# Nanobody design against a DUF3820 family protein

A glutamate stands out from a largely hydrophobic helical face of the target, a DUF3820 family protein (possibly a single domain of it). The starting nanobody met it with a CDR3 lysine. All structures and effects described here were computed at the binding interface, not measured.

Target sequence: MELHPDPRFLIDLVNARMPYGRFEGSWLTDLPVFYLEWFERQGWPSGKLGQQLATMYEIKINGLTRLLPPLIREHRQSSSGD

Starting nanobody: EVQLVESGGGLVQAGESLRLSCAASGSISSMNVVGWYRQPPGKQREGVAAILGDVLRNYAESVKGRFAISKANAKNTVYLQMNSLRPEDTAVYYCKVLHGVKSYWGQGTQVTVSS

Folding the sequences together gives this model.
Amino acid sequence: MELHPDPRFLIDLVNARMPYGRFEGSWLTDLPVFYLEWFERQGWPSGKLGQQLATMYEIKINGLTRLLPPLIREHRQSSSGD
Amino acid sequence: EVQLVESGGGLVQAGESLRLSCAASGSISSMNVVGWYRQPPGKQREGVAAILGDVLRNYAESVKGRFAISKANAKNTVYLQMNSLRPEDTAVYYCKVLHGVKSYWGQGTQVTVSS
């Protein structure tokens, strides 16, 4: 079995918004680390949202957040409304 | 279930190089976030290097310019090339892989750098 990078996953990540809760409507890439830490302690949601939140947590704790802006500029579909 | 096995550690002299490997096996479909961590003797585990996807890399300031993280996706393997090693790089090195919502850790490989 081969592992592949999944470029769609990262594109989807930078285009995802929080669908509920305290930060409903916020880009997942903008969620504060304390909110992601709460999910880490309580459990991630099921499905794609949970994978996306867990990925954002790992990105933030590894200092990778500052590398996302080029990906956002190139791939974020709703940037026209900002 | 994912298993991670680190290898490539050992005893080297200051200034020498080592390449660490982290081979992932089991039910794994992608390695979108991978990190290397180390635990020096008597200290807390600290981040060393991370890669997001294939190209977005970050490094601890203490290792920038000396260490390089890379992936071989066809082999489910992540590497840490460690050049110009110093005694303060002495630690147990761990890889960590996020798969799904779970983070998996290897058992660690010892790197010892003598002066």

Numbering is sequential along each chain, not by an antibody scheme. Every swap was made in the nanobody, on the running best.

## 1. N32Q

N32Q in CDR1 brought a large predicted gain and became the running best. Like asparagine, the longer glutamine lay against target Phe9. Elsewhere, binder Leu56 reached target Leu10, while binder Asn58 lost a hydrogen bond to the backbone of target Gly63. The added hydrophobic contact may have helped, but hardly explains so large an effect.

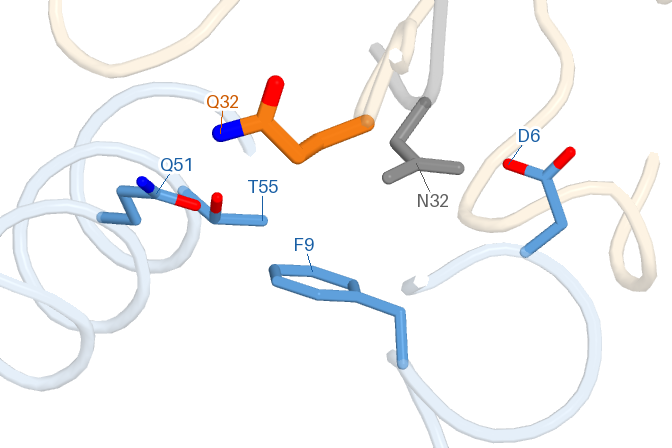
N32Q near target Asp6, Phe9, Gln51 and Thr55, with the old side chain gray, the new one orange and the target's residues blue. The close-ups each come from a single predicted structure, whose polar contacts are dashed; the description keeps to bonds found in a majority of the models.

## 2. V33H/L52W/N58Y

V33H/L52W/N58Y was strongly disfavored by the calculation, which found no reliable binding arrangement. Binder Val33 had rested on target Glu58, and two CDR2 residues had covered a hydrophobic patch: Leu52 met target Ile59, Leu64 and Leu67, while Asn58 shared those leucines and hydrogen-bonded to target Arg66. The added rings may have crowded the interface.

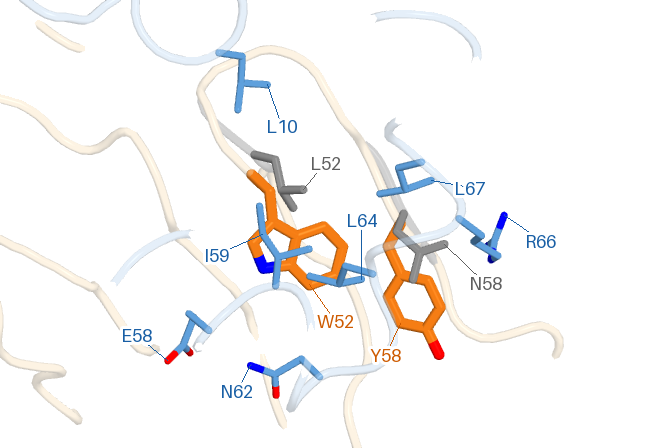
L52W and N58Y, overlaid on the earlier design's pose, near target Leu10, Glu58, Ile59, Asn62, Leu64, Arg66 and Leu67.

## 3. S103T

For S103T in CDR3, the predicted effect was negative. Serine had hydrogen-bonded to target Glu58, whereas threonine only leaned against it, perhaps because its methyl group turned the hydroxyl away. Binder Leu56 also lost target Leu10.

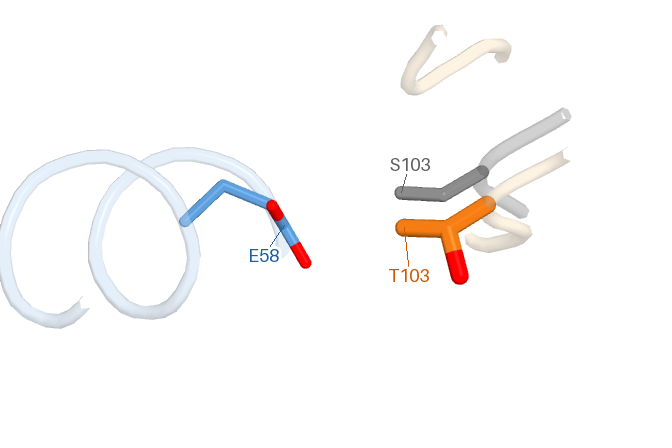
S103T beside target Glu58.

## 4. V101I

V101I in CDR3 weakened predicted binding. Valine had nestled among target Trp44, Gly50, Gln51 and Ala54. Isoleucine lost Ala54 but kept the rest, suggesting a poorer fit in this version of the complex.

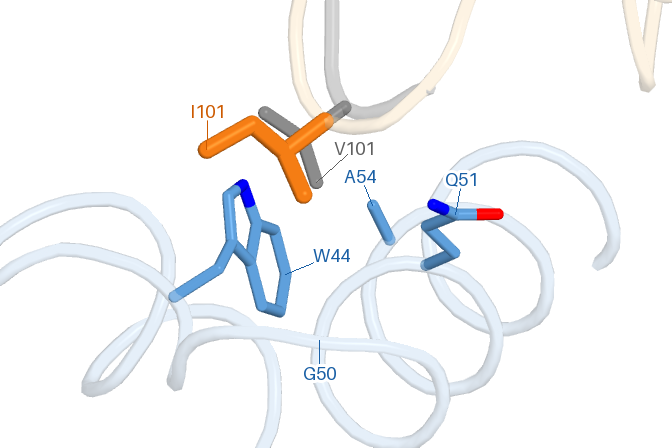
V101I among target Trp44, Gly50, Gln51 and Ala54.

## 5. D54N

D54N in CDR2 produced a large predicted loss. Aspartate had grazed target Asp6, and asparagine brushed Pro5 instead. The nanobody moved on the target, and its Leu56 left target Leu10. Since the two side chains are similar in shape, the negative charge may have helped position the loop.

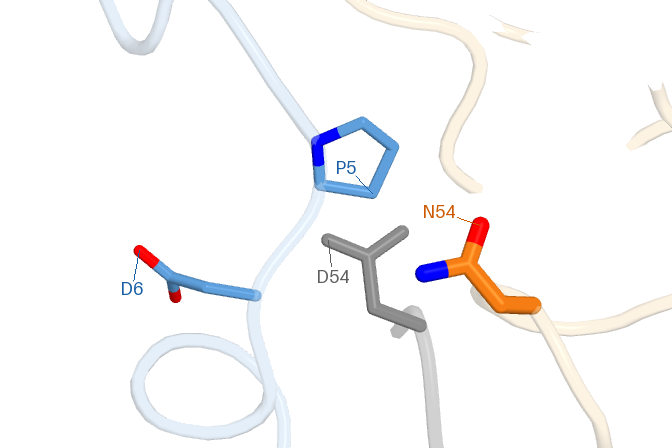
D54N near target Pro5 and Asp6.

## 6. S29A

S29A in CDR1 was predicted to destabilize the complex. Serine had no consistent contact, and alanine came only faintly against target His4 and Pro5. Binder Leu56 lost target Leu10, although binder Leu98 gained target Ala54. The local contacts offer no clear explanation.

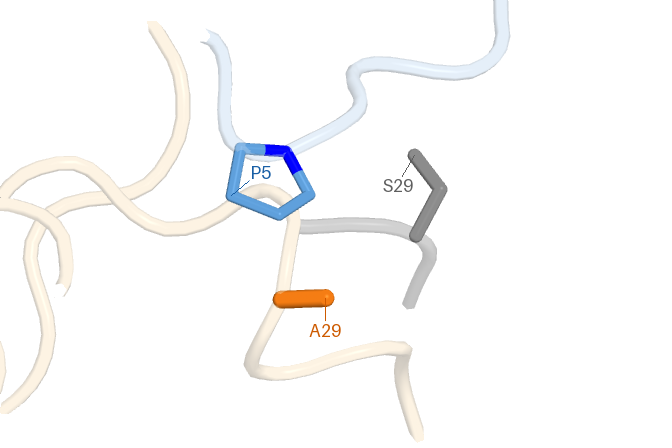
S29A near target Pro5, with the old binder overlaid on the new pose.

## 7. R57K

The calculation disfavored R57K in CDR2. Arginine had skimmed target Leu67, and lysine skimmed both Leu64 and Leu67. Binder Asn58 gained hydrogen bonds to the backbone of target Asn62 and Gly63 but left Leu67, and binder Leu56 left target Leu10. The polar gains apparently did not repay the lost hydrophobic contact.

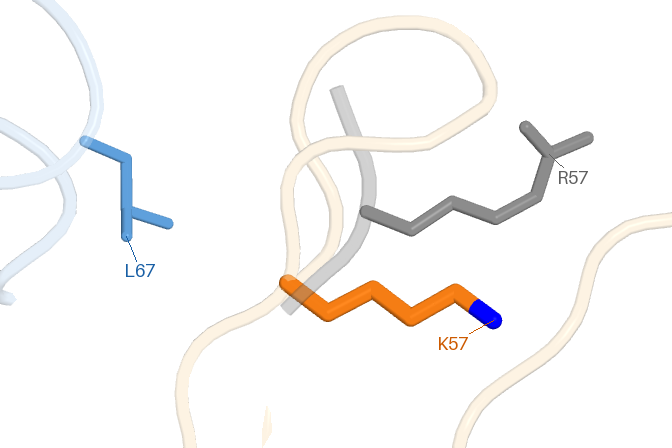
R57K beside target Leu67.

## 8. V55G

With V55G in CDR2, predicted binding was weaker. Valine's light contact with target Leu10 disappeared, and neighboring Leu56 traded that leucine for target Leu71. Glycine's flexibility may have let the loop slip.

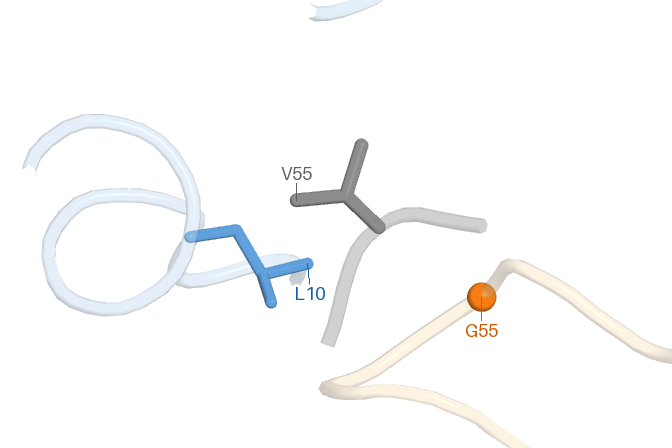
V55G near target Leu10.

## 9. S29A/L56E/S103I

S29A/L56E/S103I gave a predicted loss. The nanobody sat differently, and its new Glu56 kept target Leu67 but lost Leu10; a carboxylate is generally a poor partner for leucines. Binder Ile103 touched target Glu58 without serine's hydrogen bond, and binder Ala29 grazed target His4 and Pro5. These effects cannot be separated.

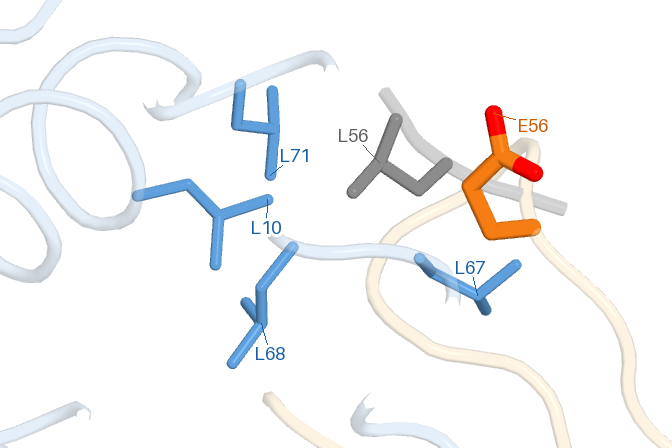
L56E near target Leu10, Leu67, Leu68 and Leu71.

## 10. S29G/L52F/V101R

The predicted effect of S29G/L52F/V101R was strongly negative, and no dependable complex emerged. Binder Ser29 had made no lasting contact, but Leu52 had covered the patch around target Ile59, and Val101 had sat beside target Trp44. A rigid ring at the former site or a long, charged chain at the latter may have been hard to accommodate.

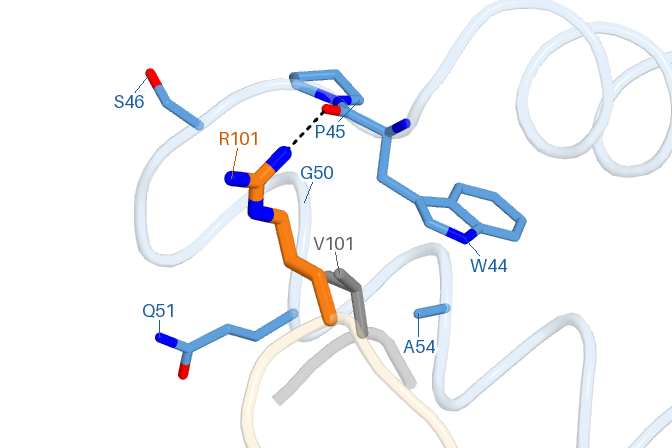
V101R near target Trp44, Pro45, Ser46, Gly50, Gln51 and Ala54.

## 11. S30L/G53P/V101I

S30L/G53P/V101I was predicted to destabilize the complex greatly. Binder Leu30 made a new contact with target Phe9, but Pro53 lost glycine's faint touch on target Asp6 and Leu10, and Ile101 again missed target Ala54. CDR2 rearranged, with Val55 taking over target Leu10 and Leu56 reaching target Leu68. Proline's restricted backbone could have contributed.

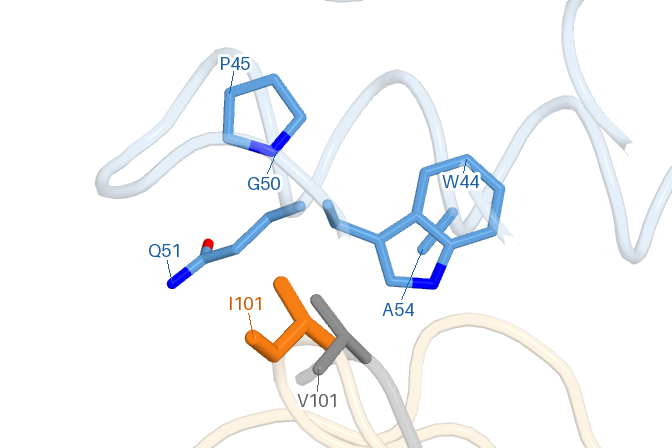
V101I near target Trp44, Pro45, Gly50, Gln51 and Ala54.

## 12. G53I/D54N/V101T

G53I/D54N/V101T made predicted binding much weaker. Binder Ile53 pressed against target Phe9 and Leu10, Asn54 grazed target Pro5, and Thr101 kept valine's partners. Meanwhile binder Leu56 left target Leu10 and binder Asn58 left target Leu67. D54N had been costly alone, so the effects of the other swaps remain unclear.

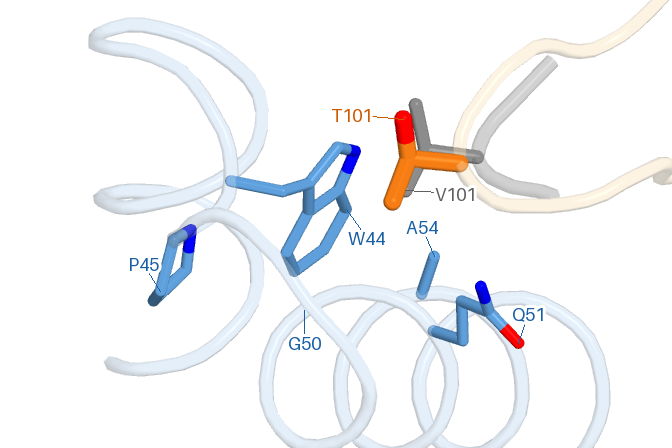
V101T near target Trp44, Pro45, Gly50, Gln51 and Ala54.

## 13. R57G/N58G/V101T

For R57G/N58G/V101T, the calculation returned a loss. Binder Gly57 still brushed target Leu67, and Thr101 retained valine's contacts. Binder Gly58 only grazed target Leu64, Arg66 and Leu67, without asparagine's hydrogen bond to Arg66. Adjacent glycines may also have loosened CDR2.

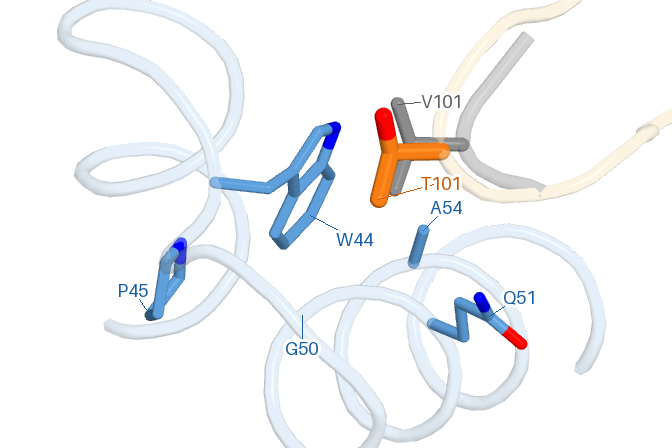
V101T among target Trp44, Pro45, Gly50, Gln51 and Ala54.

## 14. V33F/V101I/S103T

V33F/V101I/S103T was predicted to stabilize the complex and became the running best. Where binder Val33 had reached only target Glu58, phenylalanine also covered Asn62 and Leu64. Binder Ile101 kept all of valine's partners this time, including target Ala54. Binder Thr103 only skimmed target Glu58, and Leu98 exchanged that glutamate for Ala54.

V101I and S103T had each been disfavored alone. The ring's wider coverage is a plausible explanation, but V33F was never tried by itself, so the gain belongs to the combination.

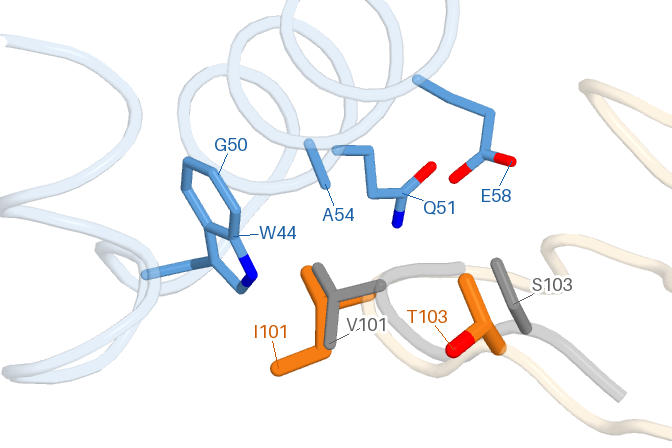
V101I and S103T near target Trp44, Gly50, Gln51, Ala54 and Glu58.

## 15. F33K/R57F/I101W

F33K/R57F/I101W led to a large predicted loss, with no trustworthy placement of the nanobody. It removed the ring covering target Glu58, Asn62 and Leu64, replaced an arginine that skimmed target Leu67, and put a bulky indole where isoleucine had fitted beside target Trp44. Lost coverage and crowding are both possible causes.

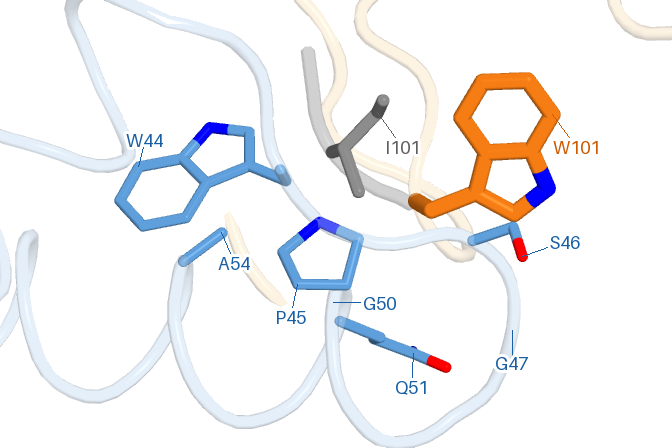
I101W near target Trp44, Pro45, Ser46, Gly47, Gly50, Gln51 and Ala54.

## 16. D54R

D54R was heavily disfavored by the calculation. In the running best, the binder's aspartate lay against target Pro5 and hydrogen-bonded to the backbone of Asp6. Arginine touched Asp6 but lost both interactions. Binder Gln32 also left target Thr55, and binder Val55 left target Pro7. Together with D54N, this suggests that a short, negatively charged side chain suits the start of this target helix, despite the nearby acid.

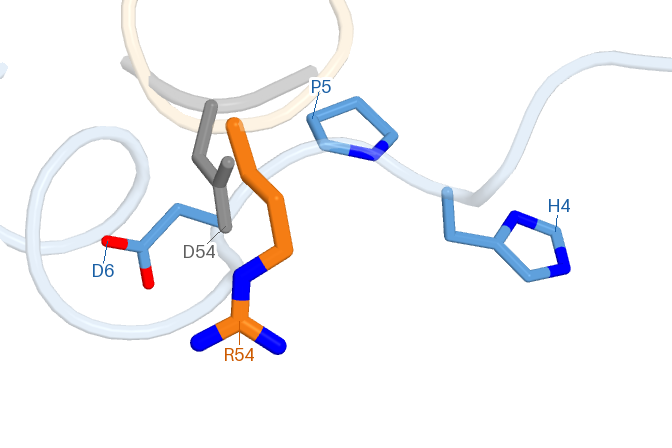
D54R near target His4, Pro5 and Asp6.

## 17. K96R

K96R in CDR3 left predicted binding essentially unchanged, and lysine was kept. Both side chains formed a salt bridge with target Glu58, suggesting that either positive group serves.

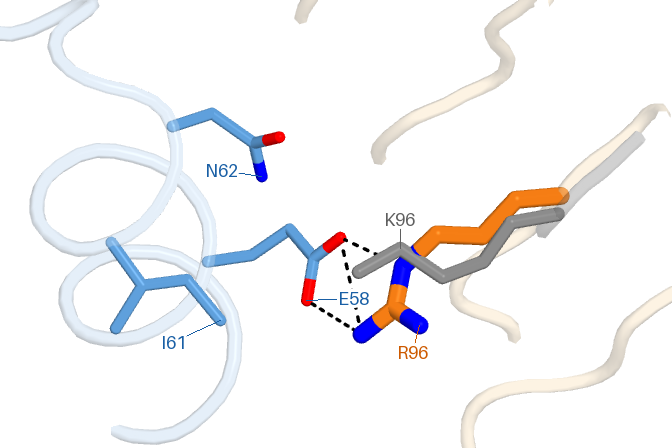
K96R near target Glu58, Ile61 and Asn62.

## Final design

The best design came from round 14 and carried N32Q/V33F/V101I/S103T. Its predicted binding was much stronger than that of the starting nanobody, and its interface was modelled with confidence.

Final nanobody: EVQLVESGGGLVQAGESLRLSCAASGSISSMQFVGWYRQPPGKQREGVAAILGDVLRNYAESVKGRFAISKANAKNTVYLQMNSLRPEDTAVYYCKVLHGIKTYWGQGTQVTVSS

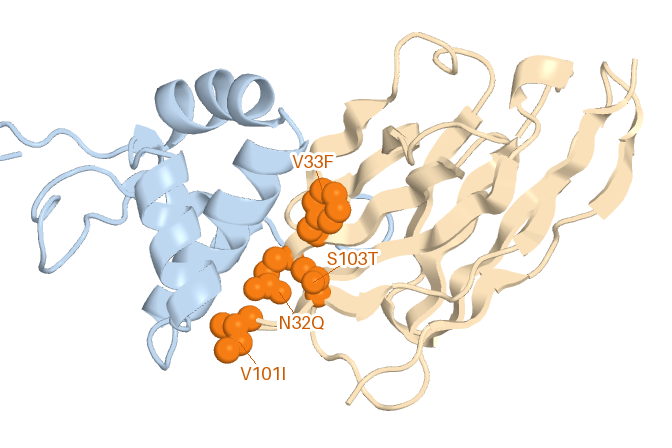
The whole final complex, with the target pale blue, the binder pale orange and side chains that differ from the start as orange spheres.

## What the target wants

The predictions favored lysine or arginine at binder position 96, opposite target Glu58, and aspartate at 54, against target Pro5 and the Asp6 backbone. They preferred glutamine to asparagine at 32, where it finally lay against target Phe9 and hydrogen-bonded to Thr55. Phenylalanine at 33, spanning target Glu58, Asn62 and Leu64, was favored in combination with Ile101 and Thr103.

Medium-sized aliphatic side chains carried much of the remaining modelled interface. Binder Leu52, Val55 and Leu56 covered target Pro7, Leu10, Ile59 and Leu67, while binder Leu98 and Ile101 covered the surface from target Trp44 to Thr55. Binder Tyr37 and Asn58 added hydrogen bonds to target Asn62 and Arg66, respectively.

The calculations argued against replacing binder Asp54 or introducing glycine into CDR2, and many disfavored variants pulled binder Leu56 off target Leu10. Aromatics at 52, substitutions of Gly53, and arginine or tryptophan at 101 also fared badly, though each was tested only alongside other swaps.